The target was dephospho-CoA kinase from Actinomycetota, in a sequence that may be one domain of the protein. This enzyme catalyses the last step of coenzyme A biosynthesis. Every structure and ranking described here was computed, and no binding was measured in the laboratory.

Target sequence: MSRRPLVIGLTGAIGVGKSSVLAAFALRGYPVLSADAVVHDLYLRASVRDQLVAQFGADVLGADGEVDRPALARRCFGDGEALAWLEGFLHPLVFDQFAAWVEQCTTTANPPALVVYESPLLFEAGQTDRFDRVLVVTAPETTRRSRLEERGQLERAADREARLWSTERREAAADDLLDNAGTHEQLQEAVDGYIARYAER

The site poses a mixed chemical problem. A flexible, glycine-rich loop (target Ala13 to Gly17) offers little side chain to grip. Beside it lies a greasy helical patch built from target Leu72, Ala73, Leu83 and Leu86, and around both sit charged residues of either sign, including Arg69, Arg74, Glu87, Glu124 and Arg163. A binder must bury hydrophobic surface without stranding charge or crowding the loop. The starting design was a 78-residue minibinder that placed helices 2, 3 and 4 and a connecting loop against this surface.

Starting design: MEEVERLREEAIRLLDRALREGTPEAFEEFIEALKELARARGDPGLVRRVIFKLEFFFRPGRYNEEVAELLRAEIASQ

Predicted structure:
Amino acid sequence: MSRRPLVIGLTGAIGVGKSSVLAAFALRGYPVLSADAVVHDLYLRASVRDQLVAQFGADVLGADGEVDRPALARRCFGDGEALAWLEGFLHPLVFDQFAAWVEQCTTTANPPALVVYESPLLFEAGQTDRFDRVLVVTAPETTRRSRLEERGQLERAADREARLWSTERREAAADDLLDNAGTHEQLQEAVDGYIARYAER
Amino acid sequence: MEEVERLREEAIRLLDRALREGTPEAFEEFIEALKELARARGDPGLVRRVIFKLEFFFRPGRYNEEVAELLRAEIASQ
């Protein structure tokens, strides 16, 4: 019997309800982590703040001494070199925090059956190898649209050529799909069904 | 060109709605419109650049006009 948690990568388009799905896993006692929470936590680290100030100046901090995201944006937008530096600085740190979090979950006295990490750019960044399974959150209209748009495959092929992941491509590359049908109760039922498939084994 | 301009205006409208409302539906509509604009404009990096900016500069539930203006400018640029 494996003591390692199943590491689930959760993704989907911005706004499909990924945070609600993540919260539903957390409500049931499973460790969860989101890329947004990791970024927030990174900005609270003195070492990260010190490097941001060294690179961009003290004005990226607010009156409370915390990173002021709008001020950081103002320093970086319109400056491709600044944005590239920031991306190259933050993304390895996001990965390191993810890896440390998985390690913490794995080495506890009672490792959970699964852990869930949410990332909006999981496929686009080529990060699927980090996870045992990739779970894509879908919406009812997205699911119906995919079936009805069989003839729209040409448009979705253009998205791949433009280095954009279409909804159809993301769903086809997913290990699992979770339909966010719109009601809170239906979302909870979908999460329960997913957990029953994997966590109780 | 006329199609690109229309798609740009629609994407900006949907962005503004999504940033103010913060609902999953509003963001999904915005992202789909942004994908259409990116394709029509021949800008394969547009969606990724906007998502990166949302990820690192925007906090859901904390509307900020300066960030919104910068996102609009990203969408409006050629």

### Pro24Ser/Glu55Lys

This mutant combined Pro24Ser in helix 2 with Glu55Lys in helix 3. Its predicted affinity was essentially unchanged, and the parent sequence was kept. Pro24 had packed against target Gly15 and Val16, whereas Ser24 only grazed Ala13 and Lys18. Glu55 had bonded to target Arg69 through its backbone; Lys55 made only loose contacts nearby. These losses carried no visible predicted cost, and the contacts do not say why.

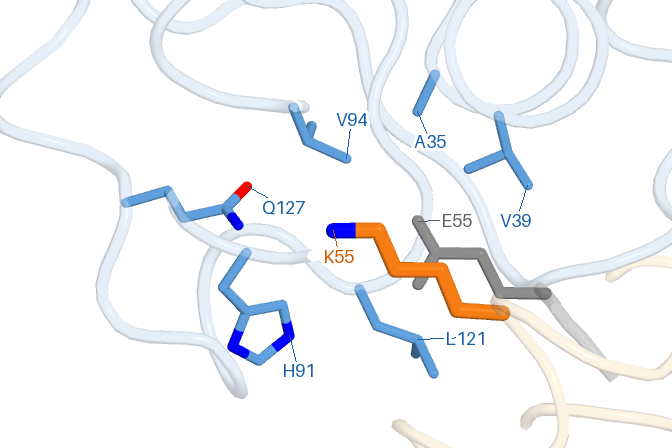
Close-up of Glu55Lys, with the old side chain in gray, the new one in orange and target residues including Val39, His91 and Gln127 in blue. Here and below, any dashes link polar atoms that lie close in one sampled model; the discussion ignores those that don't recur across predictions.

### Glu66Asn

The mutation Glu66Asn lay in helix 4. The mutant ranked better and became the new parent sequence. Glu66 had packed on target Arg74 and formed a salt bridge with it; Asn66 kept the packing but, being uncharged, lost the salt bridge. The binder also shifted, bringing Glu28 onto target Ala13 and Ile31 onto Leu121. The gain may therefore owe more to the new placement than to residue 66 itself.

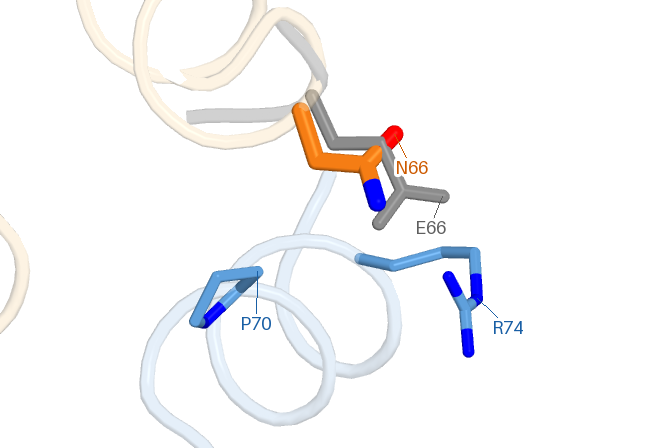
Close-up of Glu66Asn near target Pro70 and Arg74, with the old binder laid onto the new pose.

### Val67Pro

The mutation Val67Pro was also in helix 4. The modelled interface deteriorated severely, so the parent sequence stood. Val67 had made only light contact with target Pro70 and Ala73, and with Pro67 the model no longer settled on a reliable placement. Proline fits poorly within a helix, so the likely harm was to the binder's own shape rather than to a lost contact.

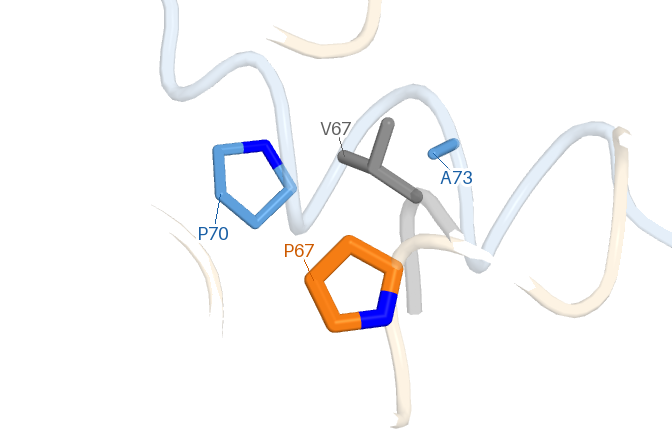
Close-up of Val67Pro near target Pro70 and Ala73, with the mutant laid onto the earlier design's pose.

### Lys35Glu/Glu36Phe

Two neighbours in helix 2 changed together, Lys35Glu and Glu36Phe. The mutant ranked far worse, and the parent sequence was retained. Lys35 had packed on target Glu124 and paired with its opposite charge, while Glu36 had lightly touched Ala162. No dependable pose emerged for the mutant. Placing a negative charge where Lys35 had met Glu124 probably contributed, but the separate effect of Phe36 is unknown.

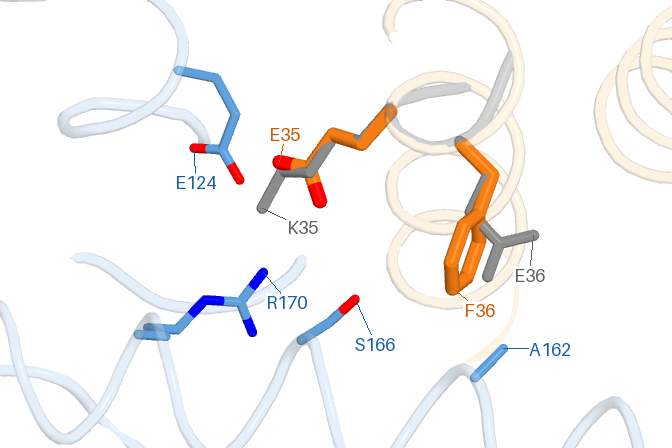
Close-up of Lys35Glu and Glu36Phe near target Glu124, Ala162, Ser166 and Arg170, with the mutant laid onto the earlier design's pose.

### Phe58Tyr/Asn64Ser

This mutant joined two loop mutations, Phe58Tyr and Asn64Ser. Predicted affinity was higher, and the pair was carried into the parent sequence. Phe58 had only brushed target Arg69; Tyr58 formed a hydrogen bond to it through the binder's backbone, not through the tyrosine side chain. Ser64 packed on target Pro70 just as Asn64 had. Phe57 also gained Cys76, while Glu28 and Ile31 lost their packing on Ala13 and Leu121. The two mutations' shares cannot be separated.

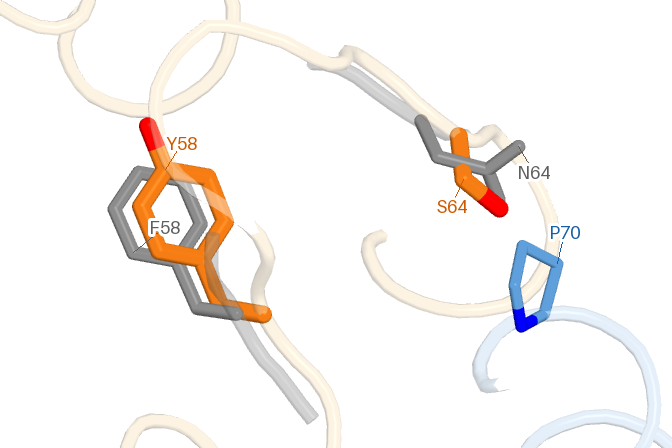
Close-up of Phe58Tyr and Asn64Ser with target Pro70.

### Glu55Gln

In helix 3, Glu55Gln replaced a charged side chain with a neutral one of similar size. The mutant ranked level with the parent sequence, which was not replaced. Glu55 had lightly touched target Val39, Arg69 and His91. Gln55 packed on Val39 and bonded to Arg69 through its backbone, but the pose moved and Phe56 lost its packing on His91. Gains and losses may have offset each other.

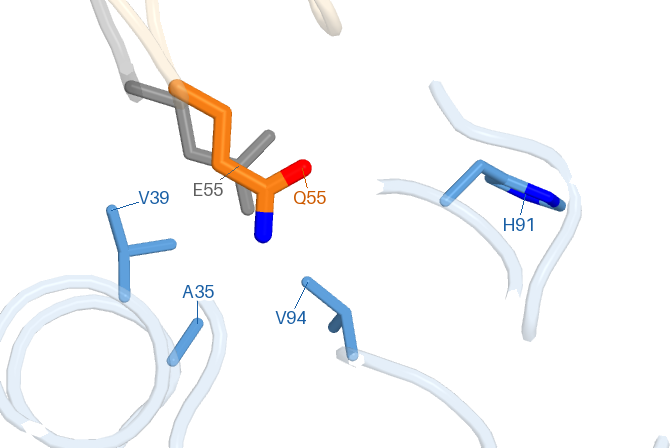
Close-up of Glu55Gln near target Ala35, Val39, His91 and Val94.

### Arg39Ile/Phe57Leu

Arg39Ile in helix 2 was paired with Phe57Leu in helix 3. The pair was expected to reduce affinity, and the parent sequence remained in place. Residue 39 had no steady target contact before or after. Phe57 had packed across target Leu72, Ala73, Cys76, Leu83 and Leu86; Leu57 kept only Leu72 and Ala73. The smaller, non-aromatic side chain probably filled the greasy patch less well, although the pairing leaves this unproven.

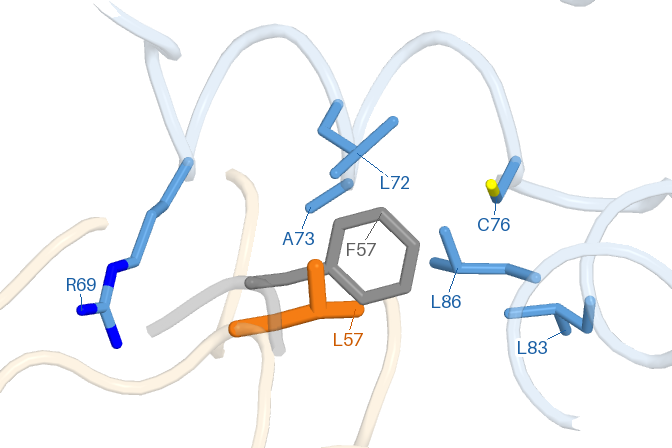
Close-up of Phe57Leu near target Leu72, Ala73, Cys76, Leu83 and Leu86.

### Glu32Lys/Phe52His

Here Glu32Lys in helix 2 accompanied Phe52His in helix 3. The modelled interface deteriorated sharply, leaving the parent sequence unchanged. Glu32 had held no steady contact, whereas Phe52 had packed on target Leu83, Leu86 and Glu87. Confidence in the binding pose was lost. Histidine is more polar than phenylalanine and may have suited the leucines poorly, but Lys32 could also have contributed.

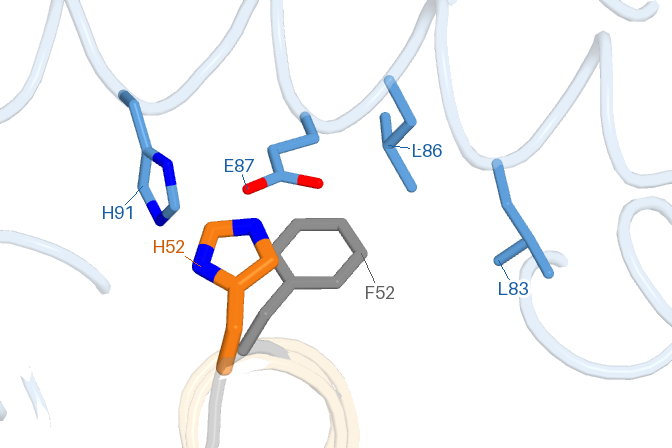
Close-up of Phe52His near target Leu83, Leu86, Glu87 and His91, with the mutant laid onto the earlier design's pose.

### Arg48Ser

The mutation Arg48Ser was in helix 3. It lowered the predicted affinity, and the parent sequence was kept. Arg48 had made slight contact with target Glu87, and Ser48 made equally slight contact with Glu124. Both target residues are acidic, so the loss of a long, positively charged side chain beside them is a plausible reason for the decline.

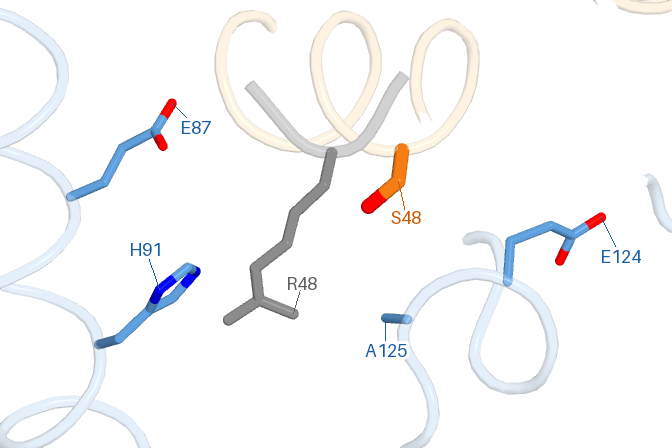
Close-up of Arg48Ser near target Glu87, His91, Glu124 and Ala125.

### Tyr58Trp/Leu70Trp

Two tryptophans were introduced, by Tyr58Trp in the loop and Leu70Trp in helix 4. The mutant ranked far worse and was not carried forward. Trp58 preserved the backbone hydrogen bond to target Arg69. Trp70 kept Ala73 and Phe77 and added Cys76 and Leu83, while the binder shifted and Lys53 lost its packing on Leu83. The contacts do not account for so large a fall, nor do they show which mutation caused it.

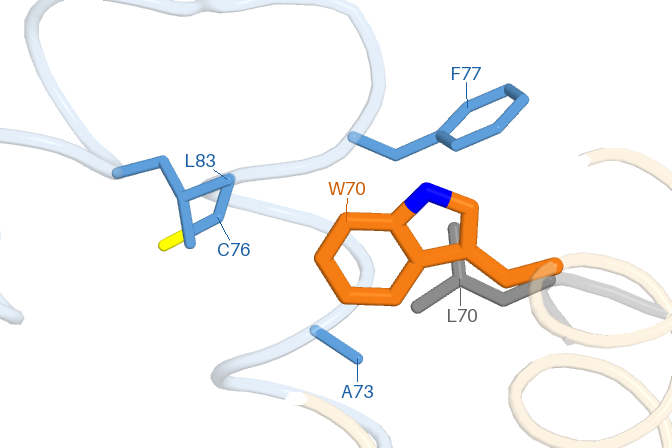
Close-up of Leu70Trp near target Ala73, Cys76, Phe77 and Leu83, with the old binder laid onto the new pose.

### Glu28Met/Glu32Trp

In helix 2, Glu28Met and Glu32Trp replaced two acidic residues with hydrophobic ones. Predicted affinity held steady, and the parent sequence was retained. Glu28 had made glancing contacts and Glu32 none that lasted. Met28 packed on target Leu164, and Trp32 on Arg163 and Trp165. Salt bridges also appeared from binder Glu10 to target Arg163 and from Glu29 to Arg160. Why these additions brought no predicted benefit is not evident.

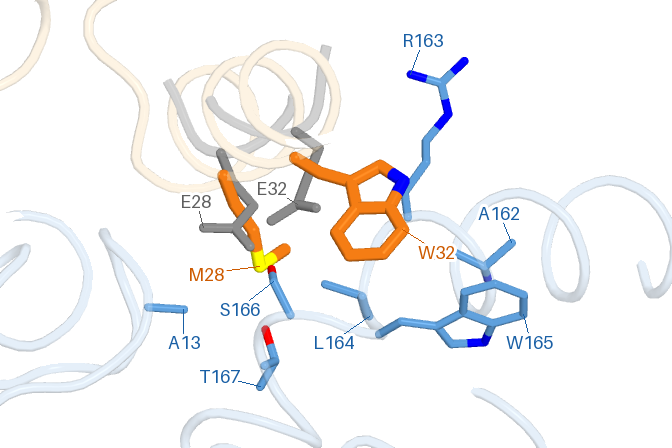
Close-up of Glu28Met and Glu32Trp near target residues including Arg163, Leu164 and Trp165.

### Glu55Leu

The mutation Glu55Leu put a hydrophobic side chain in helix 3. The mutant ranked worse, so the parent sequence stayed. In place of Glu55's light touches, Leu55 packed on target Ala35, Asp36 and Val39 and gained the backbone hydrogen bond to Arg69. Phe56 and Phe52 also changed partners as the pose shifted. Since lysine and glutamine had caused no clear loss here, the position may prefer a polar side chain.

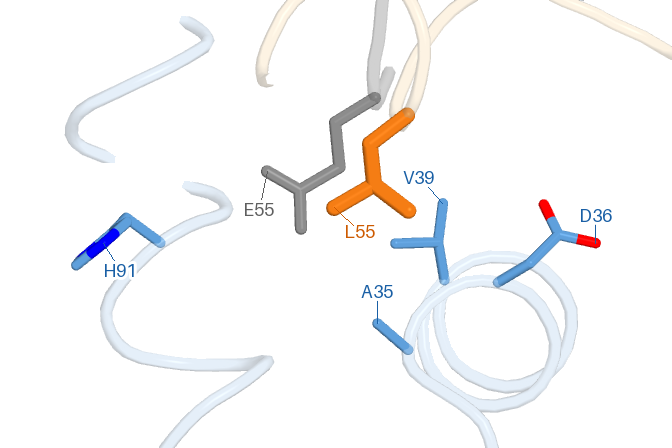
Close-up of Glu55Leu near target Ala35, Asp36, Val39 and His91.

### Ser64Ala

The mutation Ser64Ala removed a single hydroxyl group from the loop. Predicted affinity decreased greatly, and the parent sequence was unchanged. Both Ser64 and Ala64 packed on target Pro70, and Val67 even gained packing on the same residue. The lost polarity may matter, but no listed contact shows how.

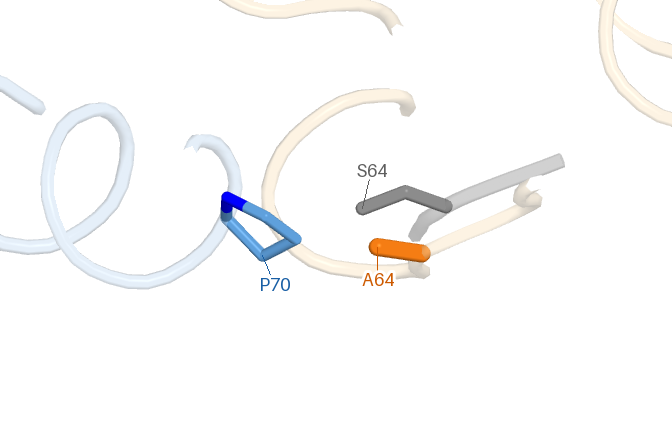
Close-up of Ser64Ala with target Pro70.

### Ser64Trp/Val67Trp

Ser64Trp in the loop was combined with Val67Trp in helix 4. The mutant was expected to reduce affinity greatly, and the parent sequence was kept. Ser64 had packed on target Pro70, while Val67 had lightly touched Arg69, Pro70 and Ala73. The model could not place the mutant with confidence. Two bulky rings were probably too much for this small area, though neither was tested alone.

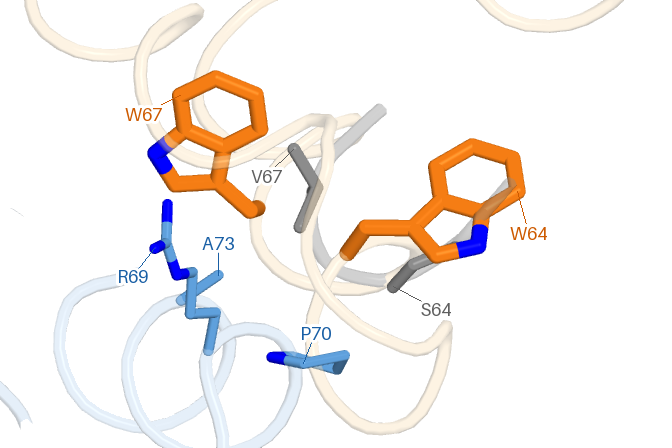
Close-up of Ser64Trp and Val67Trp near target Arg69, Pro70 and Ala73, with the mutant laid onto the earlier design's pose.

### Leu70Ile

The mutation Leu70Ile in helix 4 exchanged one hydrophobic side chain for another of equal size but different branching. The modelled interface became much worse, and the parent sequence remained. Leu70 had packed on target Ala73 and Phe77; Ile70 touched both and added Cys76 and Leu83. As the pose moved, Glu32 also gained a salt bridge with target Arg170. More contacts thus accompanied a much poorer ranking, which they cannot explain.

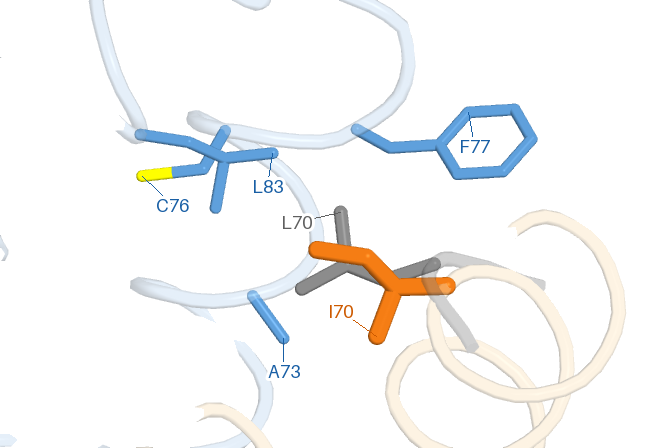
Close-up of Leu70Ile near target Ala73, Cys76, Phe77 and Leu83.

### Arg59Tyr

The mutation Arg59Tyr was in the loop. It ranked worse than the parent sequence, which was retained. Arg59 had packed on target Arg69 despite their like charges. Tyr59 kept that packing and removed the apparent repulsion, yet no improvement followed. The contacts leave the decline unexplained.

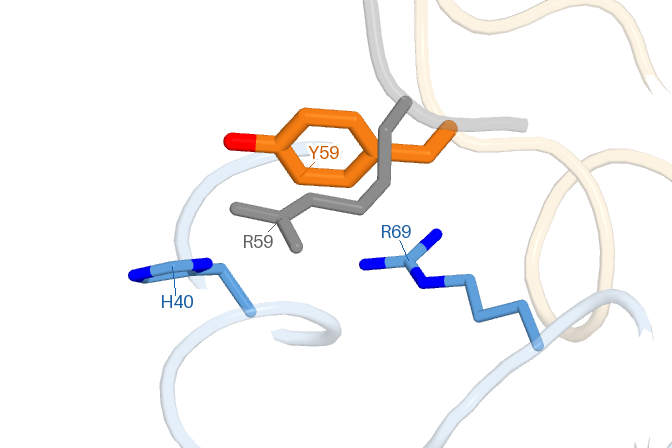
Close-up of Arg59Tyr near target His40 and Arg69.

### Phe57Ile

The mutation Phe57Ile, in helix 3, was tested alone. Predicted affinity fell steeply, and the parent sequence was not replaced. Phe57 had spanned target Leu72, Ala73, Cys76, Leu83 and Leu86, but with Ile57 no trustworthy pose was found. Isoleucine is hydrophobic but smaller and not aromatic, so it probably could not fill the same space.

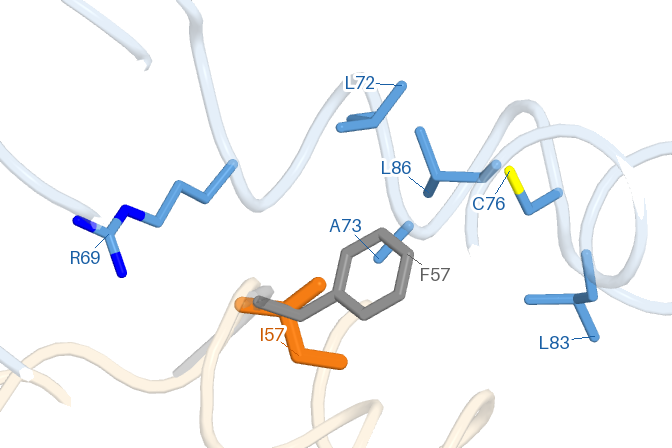
Close-up of Phe57Ile near target Leu72, Ala73, Cys76, Leu83 and Leu86, with the mutant laid onto the earlier design's pose.

### Pro24Glu/Glu28Lys

This mutant paired Pro24Glu with Glu28Lys, both in helix 2. It ranked better and became the parent sequence. Pro24 had packed on target Ile14 and Gly15, whereas Glu24 packed on Ala13. Glu28's light touches gave way to no steady contact for Lys28. Elsewhere, Phe27 gained Gly15, Ile51 gained Pro120 and Pro60 gained Val16. Closer packing around the loop may have helped, but the credit cannot be divided.

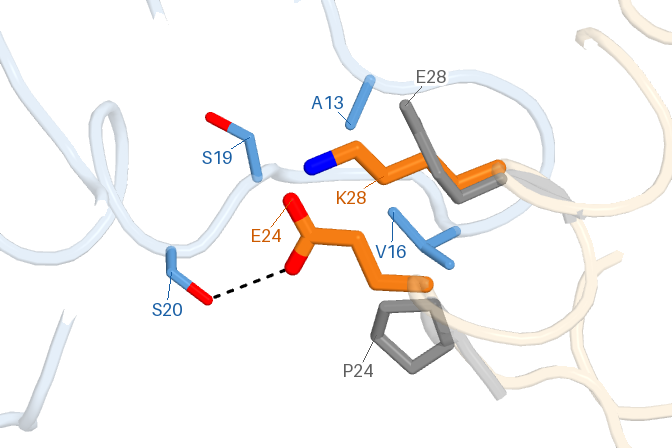
Close-up of Pro24Glu and Glu28Lys near target Ala13, Val16, Ser19 and Ser20, with the old binder laid onto the new pose.

### Final design

The last parent sequence was the best overall, and its predicted affinity was far higher than that of the starting design. It carried Pro24Glu, Glu28Lys, Phe58Tyr, Asn64Ser and Glu66Asn.

Final design: MEEVERLREEAIRLLDRALREGTEEAFKEFIEALKELARARGDPGLVRRVIFKLEFFYRPGRYSENVAELLRAEIASQ

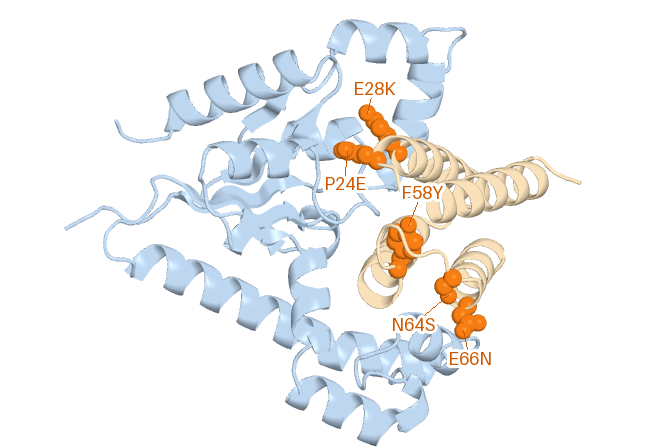
The whole final complex, with the target in pale blue, the binder in pale orange and the side chains that differ from the start as orange spheres.

### What the site favors

The predictions favored a large aromatic side chain at binder position 57, where Phe57 covered target Leu72, Ala73, Cys76, Leu83 and Leu86. Isoleucine failed there alone, and leucine did worse alongside another mutation. Phe52 and Phe56 extended this hydrophobic face; histidine at 52 fared badly, but only in a pair. Leu70 was best left as leucine, since isoleucine ranked far worse despite added contacts.

Near target Pro70, a small polar residue suited position 64: serine was accepted, but alanine was not. Position 67 did not tolerate proline, and tryptophan there failed in combination. Asn66 was favored over glutamate and, in the final model, its side chain bonded to the backbone of Pro70.

Positive charge appeared useful at position 48, where the final model paired Arg48 with target Glu87, and possibly at 35, near Glu124. Arg59 was also preferred to tyrosine. Position 55 accepted polar side chains but not leucine. Around the glycine-rich loop, Phe27, Ile31, Ile51 and Pro60 supplied packing, and Glu24 with Lys28 was favored only as a pair. Above all, the predictions advised against judging a mutation by its number of contacts, because several mutants gained contacts without ranking better.